# A nanobody against a Bacteroidota DUF504 domain-containing protein

The surface this nanobody (VHH) covers includes a strand near the target's N-terminus, a patch of hydrophobic and charged side chains on further strands, and a leucine-bearing loop that leads into a helix. The target is a DUF504 domain-containing protein from Bacteroidota, possibly a single domain of it.

Target sequence: MNATATISATAIEKEDVPQLTFPKSDVLLSEMEQSERKRRIVRAMKLGNNGKYKVKIIFEDLESLKKVETTIWGVTEKNIILKKGTLIPIHRIHEIKFF

Starting binder: QVQLVESGGGLVQAGGSLRLSCAASGSTFRIRRYGWYRQAPGKQRELVAAINTDDNTRYGDFVKGRFTISRGNAKNTVYLQMNSLSVEDTAVYYCAALSRLPSGEWVLYWGQGTQVTVSS

Co-folded model of the target and the binder:
Amino acid sequence: MNATATISATAIEKEDVPQLTFPKSDVLLSEMEQSERKRRIVRAMKLGNNGKYKVKIIFEDLESLKKVETTIWGVTEKNIILKKGTLIPIHRIHEIKFF
Amino acid sequence: QVQLVESGGGLVQAGGSLRLSCAASGSTFRIRRYGWYRQAPGKQRELVAAINTDDNTRYGDFVKGRFTISRGNAKNTVYLQMNSLSVEDTAVYYCAALSRLPSGEWVLYWGQGTQVTVSS
Repeated sequence: MNATATISATAIEKEDVPQLTFPKSDVLLSEMEQSERKRRIVRAMKLGNNGKYKVKIIFEDLESLKKVETTIWGVTEKNIILKKGTLIPIHRIHEIKFF
Repeated sequence: QVQLVESGGGLVQAGGSLRLSCAASGSTFRIRRYGWYRQAPGKQRELVAAINTDDNTRYGDFVKGRFTISRGNAKNTVYLQMNSLSVEDTAVYYCAALSRLPSGEWVLYWGQGTQVTVSS
């Protein structure tokens, strides 16, 4: 038996993202990690705009790790903009996975 | 698999100090980030401190320099030194570890928590 609780990322639909609460802290602790995340976001946005390319976004809300598979339509200073205008704060994103 | 066991909680008077420990065992070489979180009755869980494998740290705004997170590199143990404690610091404190598995899957492990109670 394991006393430690284990939580894998929960798959959700982009339509469910607006219901989530996001803490202020960045999930990535270093500027190097944060810069790499930003580069991957920009790449994902370009692929989404040019070819509707979906990516898998691994992120962390107040409760747990989440994942959503969708296109990135835009990037603001603080958020990514998903298909249909849904927002995820950049500082809560662990990884953008390409297929 | 990773197991986390917290220790060091207890009752302390306001202005006092406690040191929390979190012992990690199992596949600890895959851990990318340790964190301490806390949850008081009726409140949402909040980040206290986090540390990664390069010893970058981050603290919740309420910490204000009073707490220090550190890592025992050889022992897979994470510590939280808490100084100048006040009644508002009363909560269950949880250790958490974030791993990226060989499959590319992200997993967050949580300990059972340790109670910290600060009396006035």

All structures and effects on binding described here are computed predictions, not laboratory measurements. Residues are numbered sequentially along each chain, not by an antibody scheme. Each design is made from, and compared with, the incumbent, meaning the best binder so far.

## 1. N52V

With N52V in place, the binder is predicted to fall far short of the incumbent, here the starting sequence. Binder Asn52, in CDR2, rests against Leu29 in the target's loop. With valine there, no reliable binding mode emerges. A hydrophobic residue might seem a natural partner for leucine, but valine branches close to the backbone and has no polar amide, and either difference could spoil the fit.

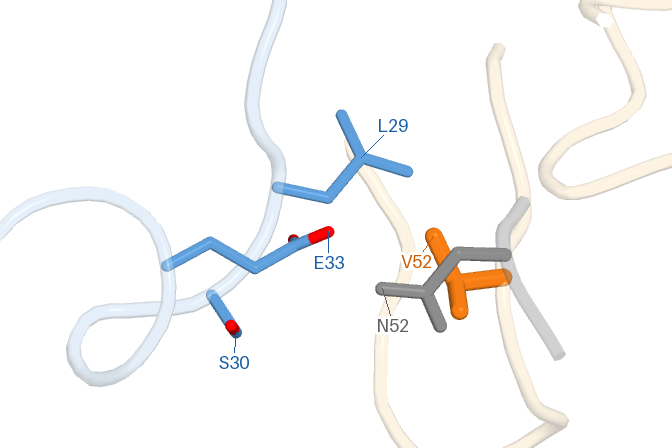
N52V, overlaid on the earlier pose, with the old side chain in gray, the new one in orange, and target Leu29, Ser30 and Glu33 in blue. Only one of the repeated predictions is pictured each time, with dashes for its possible hydrogen bonds; the text goes by what most predictions agree on, which may be fewer bonds.

## 2. N52Y

If the binder is given N52Y, it is expected to bind the target far worse. Asparagine's contact with target Leu29 again gives way to an uncertain placement. Tyrosine can still form hydrogen bonds, but its ring may be too large for the space beside the loop.

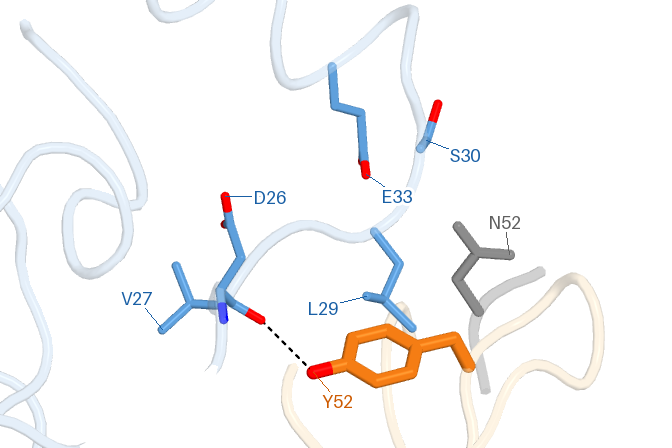
N52Y with target Asp26, Val27, Leu29, Ser30 and Glu33.

## 3. I51P

Carrying I51P, the binder is modelled as binding less readily. Its Ile51, in CDR2, only grazes target Leu29, yet the proline variant cannot be placed with confidence. So small a contact hardly explains the result. Proline may instead distort the backbone that positions binder Ala50 and Asn52, which both lie against that leucine.

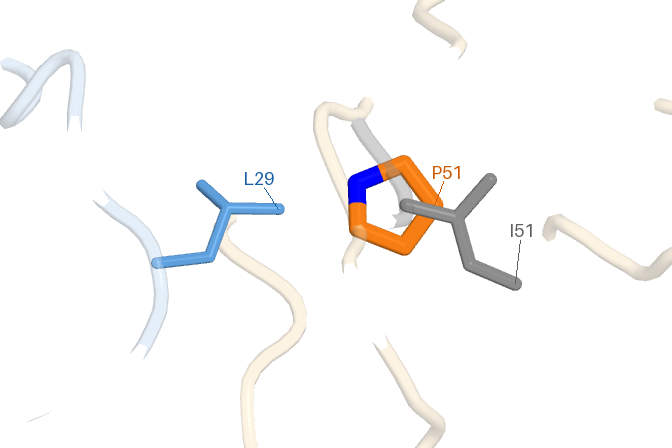
I51P, overlaid on the earlier pose, with target Leu29.

## 4. E105S

With E105S in place, the binder is predicted to underperform the incumbent. Glu105, in the binder's CDR3, hydrogen-bonds to Ser8 on the target's N-terminal strand, whereas the variant has no well-defined position on the target. Serine is polar too, but is perhaps too short to bridge the same gap.

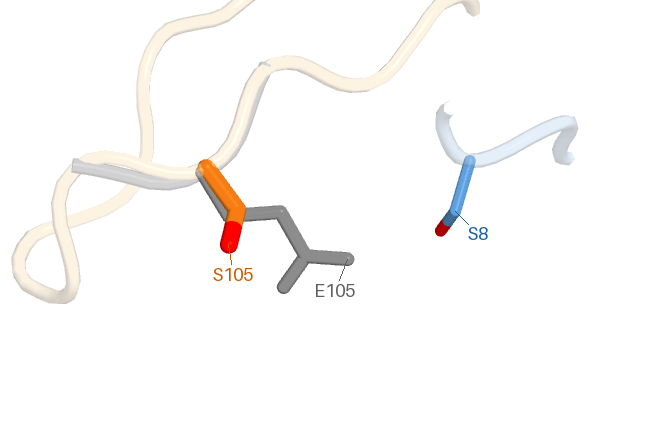
E105S with target Ser8.

## 5. N52S

Given N52S, the binder is expected to bind worse. Its Ser52 only brushes target Leu29, where asparagine sits snugly. The penalty is smaller than for valine or tyrosine, which suggests that this position suits a compact polar side chain with enough length to reach the loop.

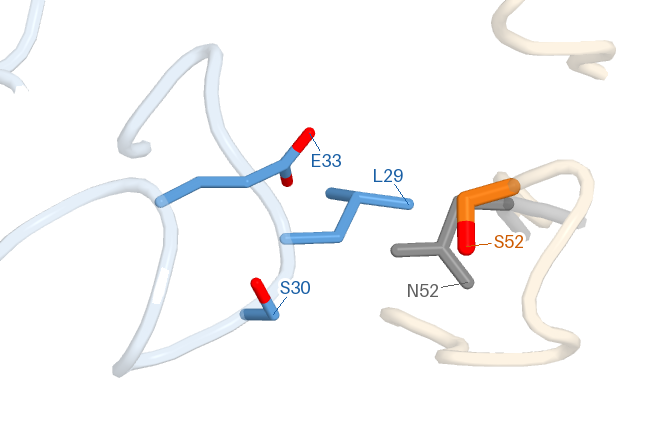
N52S with target Leu29, Ser30 and Glu33.

## 6. R33G

After R33G, the modelled binder engages the target much less readily. Arg33, in CDR1, hydrogen-bonds to the backbone of target Val27 and forms a salt bridge with target Glu60. Glycine has no side chain for either role, and the complex becomes uncertain. The cause could be either lost interaction or added flexibility in CDR1.

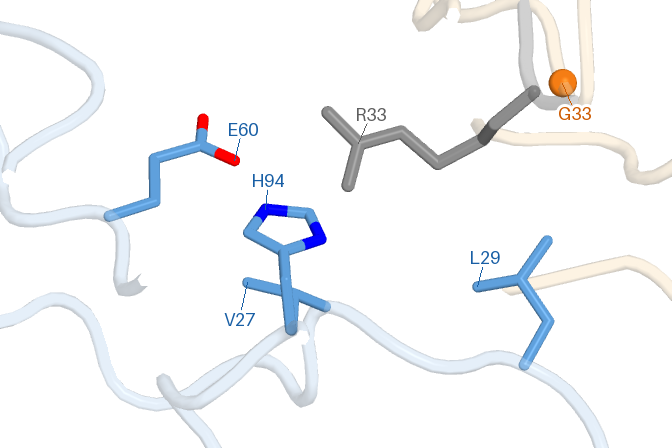
R33G, overlaid on the earlier pose, with target Val27, Leu29, Glu60 and His94.

## 7. R32K

With R32K in place, the binder is predicted to outbind the incumbent. Arg32, in CDR1, makes only marginal contact with target Glu33, and the lysine has no lasting contact at all. Elsewhere, binder Trp110 stops leaning on target Ile7. These contacts do not explain the gain, though lysine may suit the shape of CDR1 better while keeping its charge. This design becomes the incumbent, and R32K is carried forward.

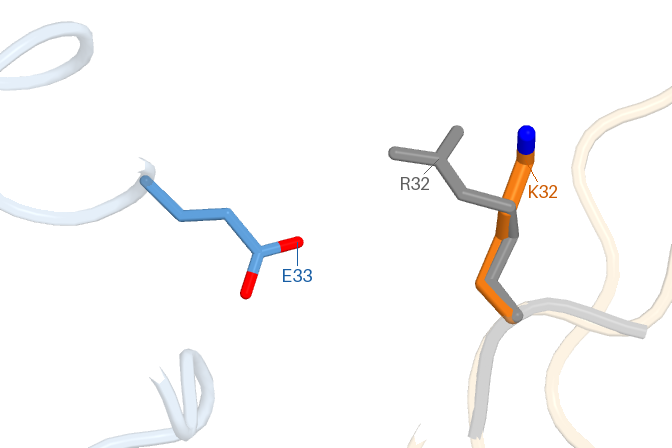
R32K with target Glu33.

## 8. R58K

If the binder is given R58K, it is expected to bind far worse. In the incumbent, CDR2's Arg58 lies against target Leu29 and hydrogen-bonds to the backbone of target Asp26 and Leu28. Lysine keeps the charge and the Leu29 contact but loses the hydrogen bonds. The loop therefore seems to need arginine's flat guanidinium group, which can donate to several backbone carbonyls at once.

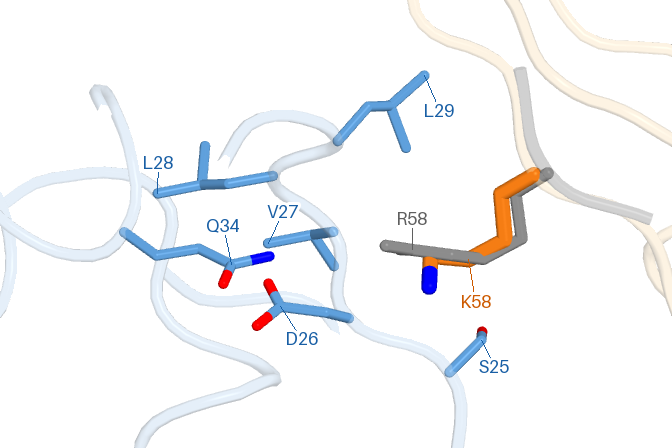
R58K with target Ser25, Asp26, Val27, Leu28, Leu29 and Gln34.

## 9. R100S and L108P

Carrying R100S and L108P, the binder is modelled as binding much less readily. In the incumbent's CDR3, Arg100 forms a salt bridge with target Glu95, and Leu108 pairs backbone to backbone with target Ile7. The variant finds no dependable placement. Serine removes the charge, while proline lacks the backbone NH used in strand pairing, so either substitution or both could be responsible.

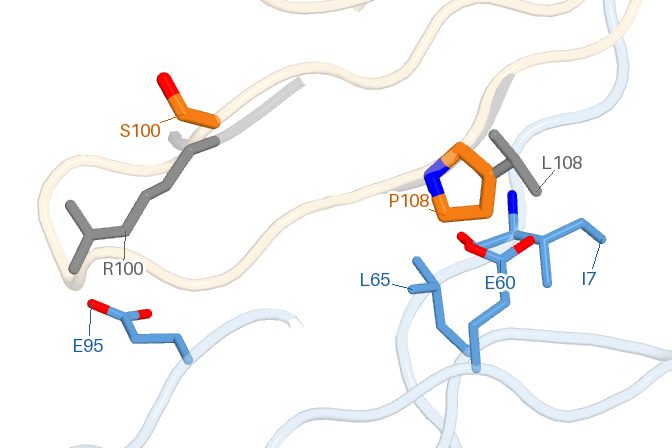
R100S and L108P, overlaid on the earlier pose, with target Ile7, Glu60, Leu65 and Glu95.

## 10. W106S

With W106S in place, the binder is predicted to trail the incumbent by a wide margin. Trp106, in CDR3, covers target Ile58, His94 and Glu95, and also hydrogen-bonds to Glu95. With serine, the binding mode is unresolved. The likely reason is that the indole offers both a broad packing surface and a hydrogen-bond donor, which a small hydroxyl side chain cannot replace.

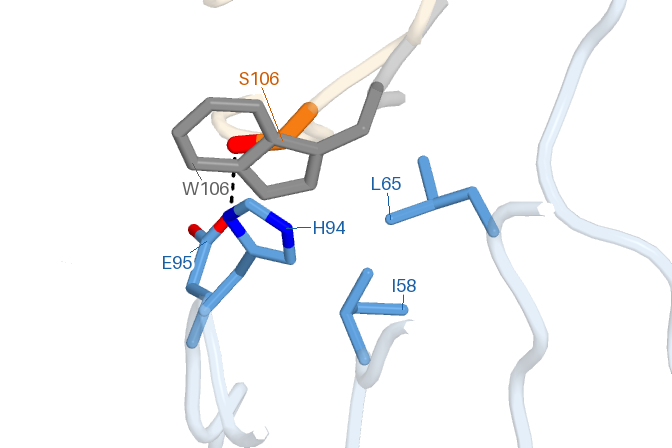
W106S with target Ile58, Leu65, His94 and Glu95.

## 11. A50L and L98H

Given A50L and L98H, the binder is expected to bind far worse. In the incumbent, Ala50 of CDR2 touches target Leu29, and Leu98 of CDR3 nestles against target Leu65 and His94. No convincing complex forms once both are replaced. Leucine may crowd the loop, and histidine may be too polar for its new surroundings, but their effects cannot be separated.

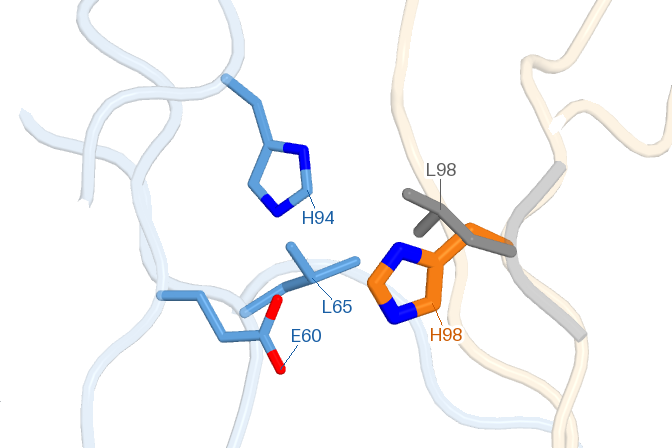
L98H with target Glu60, Leu65 and His94.

## 12. R30G and L108R

After R30G and L108R, the modelled binder engages the target more readily. Position 30, in CDR1, has no persistent target contact as either residue. In CDR3, Arg108 keeps the backbone hydrogen bond with target Ile7 and adds a salt bridge to target Glu60. Meanwhile, binder Arg33 loses its own bridge to Glu60, and framework Arg45 loses its hydrogen bond to the backbone of target Glu63.

Position 108 may be the better place from which to reach Glu60, although an indirect benefit from R30G cannot be excluded. Both substitutions join R32K in the new incumbent.

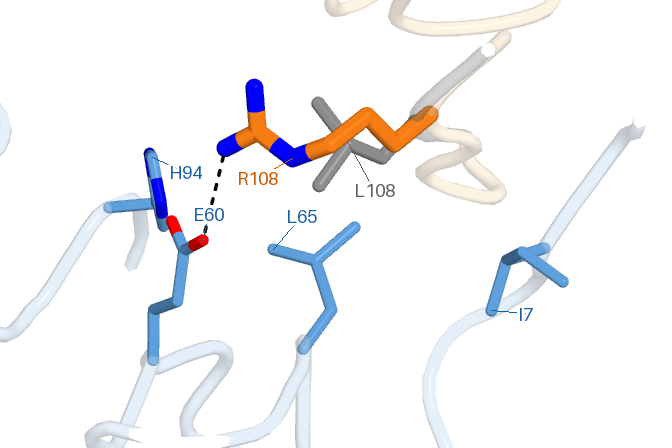
L108R with target Ile7, Glu60, Leu65 and His94.

## 13. R100N

With R100N in place, the binder is predicted to fall far below the incumbent. Binder Arg100 lies along target Glu95 and forms a salt bridge with it, despite the nearby positive charge of target Lys97. The short, neutral asparagine leaves the binder without a settled position. Pairing with Glu95 apparently matters more than any relief from repulsion by Lys97.

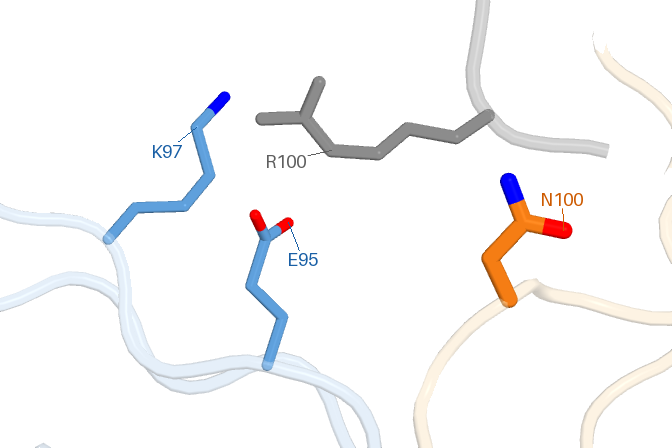
R100N, overlaid on the earlier pose, with target Glu95 and Lys97.

## 14. R100K and E105P

If the binder is given R100K and E105P, it is expected to bind far worse. Its Lys100 remains positive but scarcely reaches target Glu95, and the salt bridge disappears. Binder Glu105 only skims target Ser8 in this incumbent, and proline makes no stable contact there. The lost bridge is a plausible cause, but proline may also reshape CDR3, so lysine alone cannot be blamed.

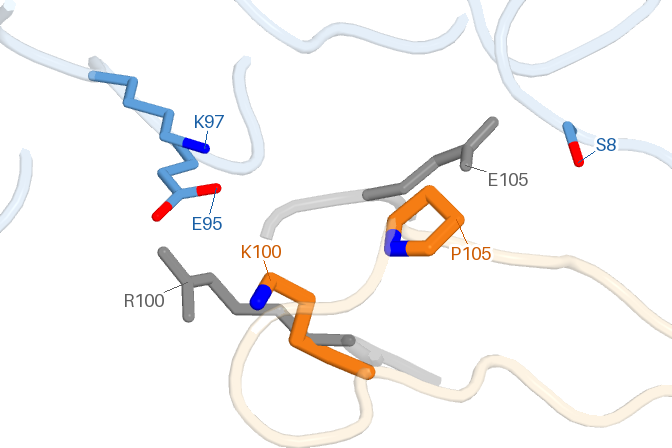
R100K and E105P with target Ser8, Glu95 and Lys97.

## 15. R33Q

Carrying R33Q, the binder is modelled as binding more readily. In the incumbent, Arg33 still hydrogen-bonds to the backbone of target Val27 but no longer pairs with target Glu60. Glutamine keeps that hydrogen bond and also settles against target Leu29, while binder Leu98 regains contact with target His94.

Taken with R33G, this suggests that position 33 needs a side chain able to hydrogen-bond to the loop, and that its charge is dispensable, at least with binder Arg108 present. R33Q is carried into the new incumbent.

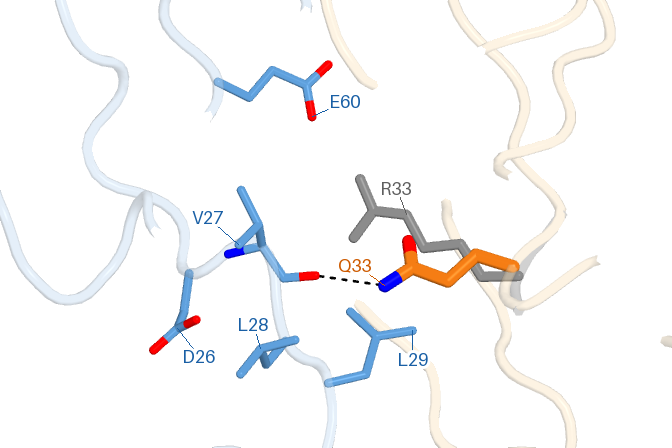
R33Q with target Asp26, Val27, Leu28, Leu29 and Glu60.

## 16. Y34M

With Y34M in place, the binder is predicted to roughly match the incumbent. Neither tyrosine nor methionine at this CDR1 position keeps in contact with the target, which fits the neutral result. Framework Leu4 gains some packing against target Thr4, without evident benefit. The substitution is not kept.

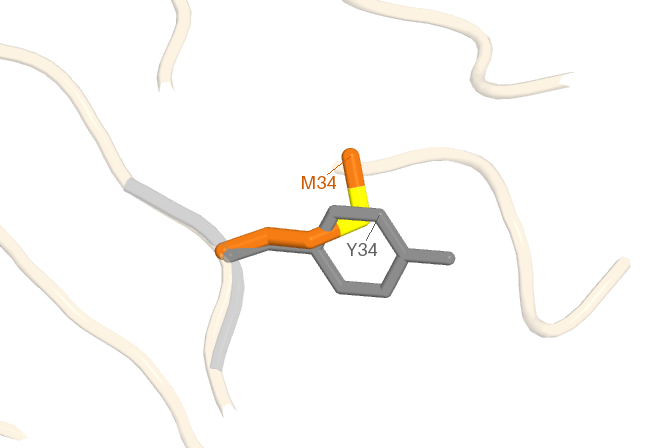
Y34M, with no target residue close enough to be drawn.

## The best design

Design 15 is the best overall and is predicted to bind far better than the starting nanobody. It carries R30G, R32K, R33Q and L108R.

Final binder: QVQLVESGGGLVQAGGSLRLSCAASGSTFGIKQYGWYRQAPGKQRELVAAINTDDNTRYGDFVKGRFTISRGNAKNTVYLQMNSLSVEDTAVYYCAALSRLPSGEWVRYWGQGTQVTVSS

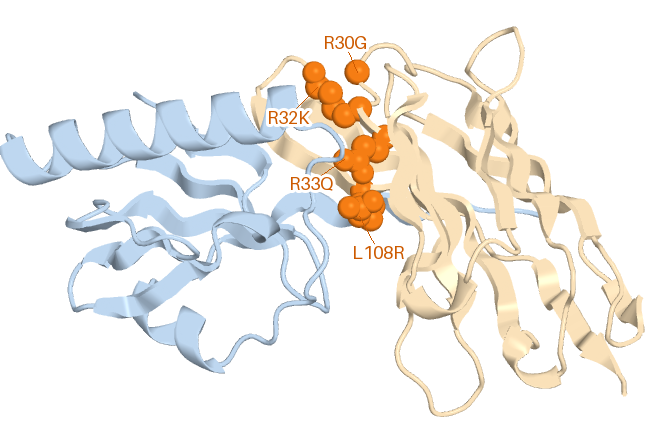
The final complex, with the target in pale blue, the binder in pale orange, and the side chains that differ from the start as orange spheres.

## What this target wants from a binder

Along the target's N-terminal strand, the predictions favor backbone pairing: binder Trp106, Arg108 and Trp110 hydrogen-bond to target Ala9, Ile7 and Ala5, respectively. Over the other strands, they favor a large aromatic at binder position 106, against target Ile58, His94 and Glu95, and arginine at 100 to pair with Glu95. Arginine at binder position 108, facing target Glu60, and leucine at 98, against target Leu65 and His94, also appear favorable, though that evidence comes from paired substitutions.

At the target's loop, the favored binder surrounds Leu29 and hydrogen-bonds to the nearby backbone. This calls for arginine at binder position 58, a hydrogen-bond donor such as glutamine at 33, and asparagine at 52, which in the final complex also hydrogen-bonds to target Glu33.

The predictions argue against trimming binder positions 33, 100, 105 or 106 to short side chains, against valine, tyrosine or serine at 52, and against lysine as a stand-in for Arg58. Every design that adds a proline to CDR2 or CDR3 also fares worse. Matching charge alone is not enough here: the favored side chains also have the reach and hydrogen-bonding geometry to meet their partners.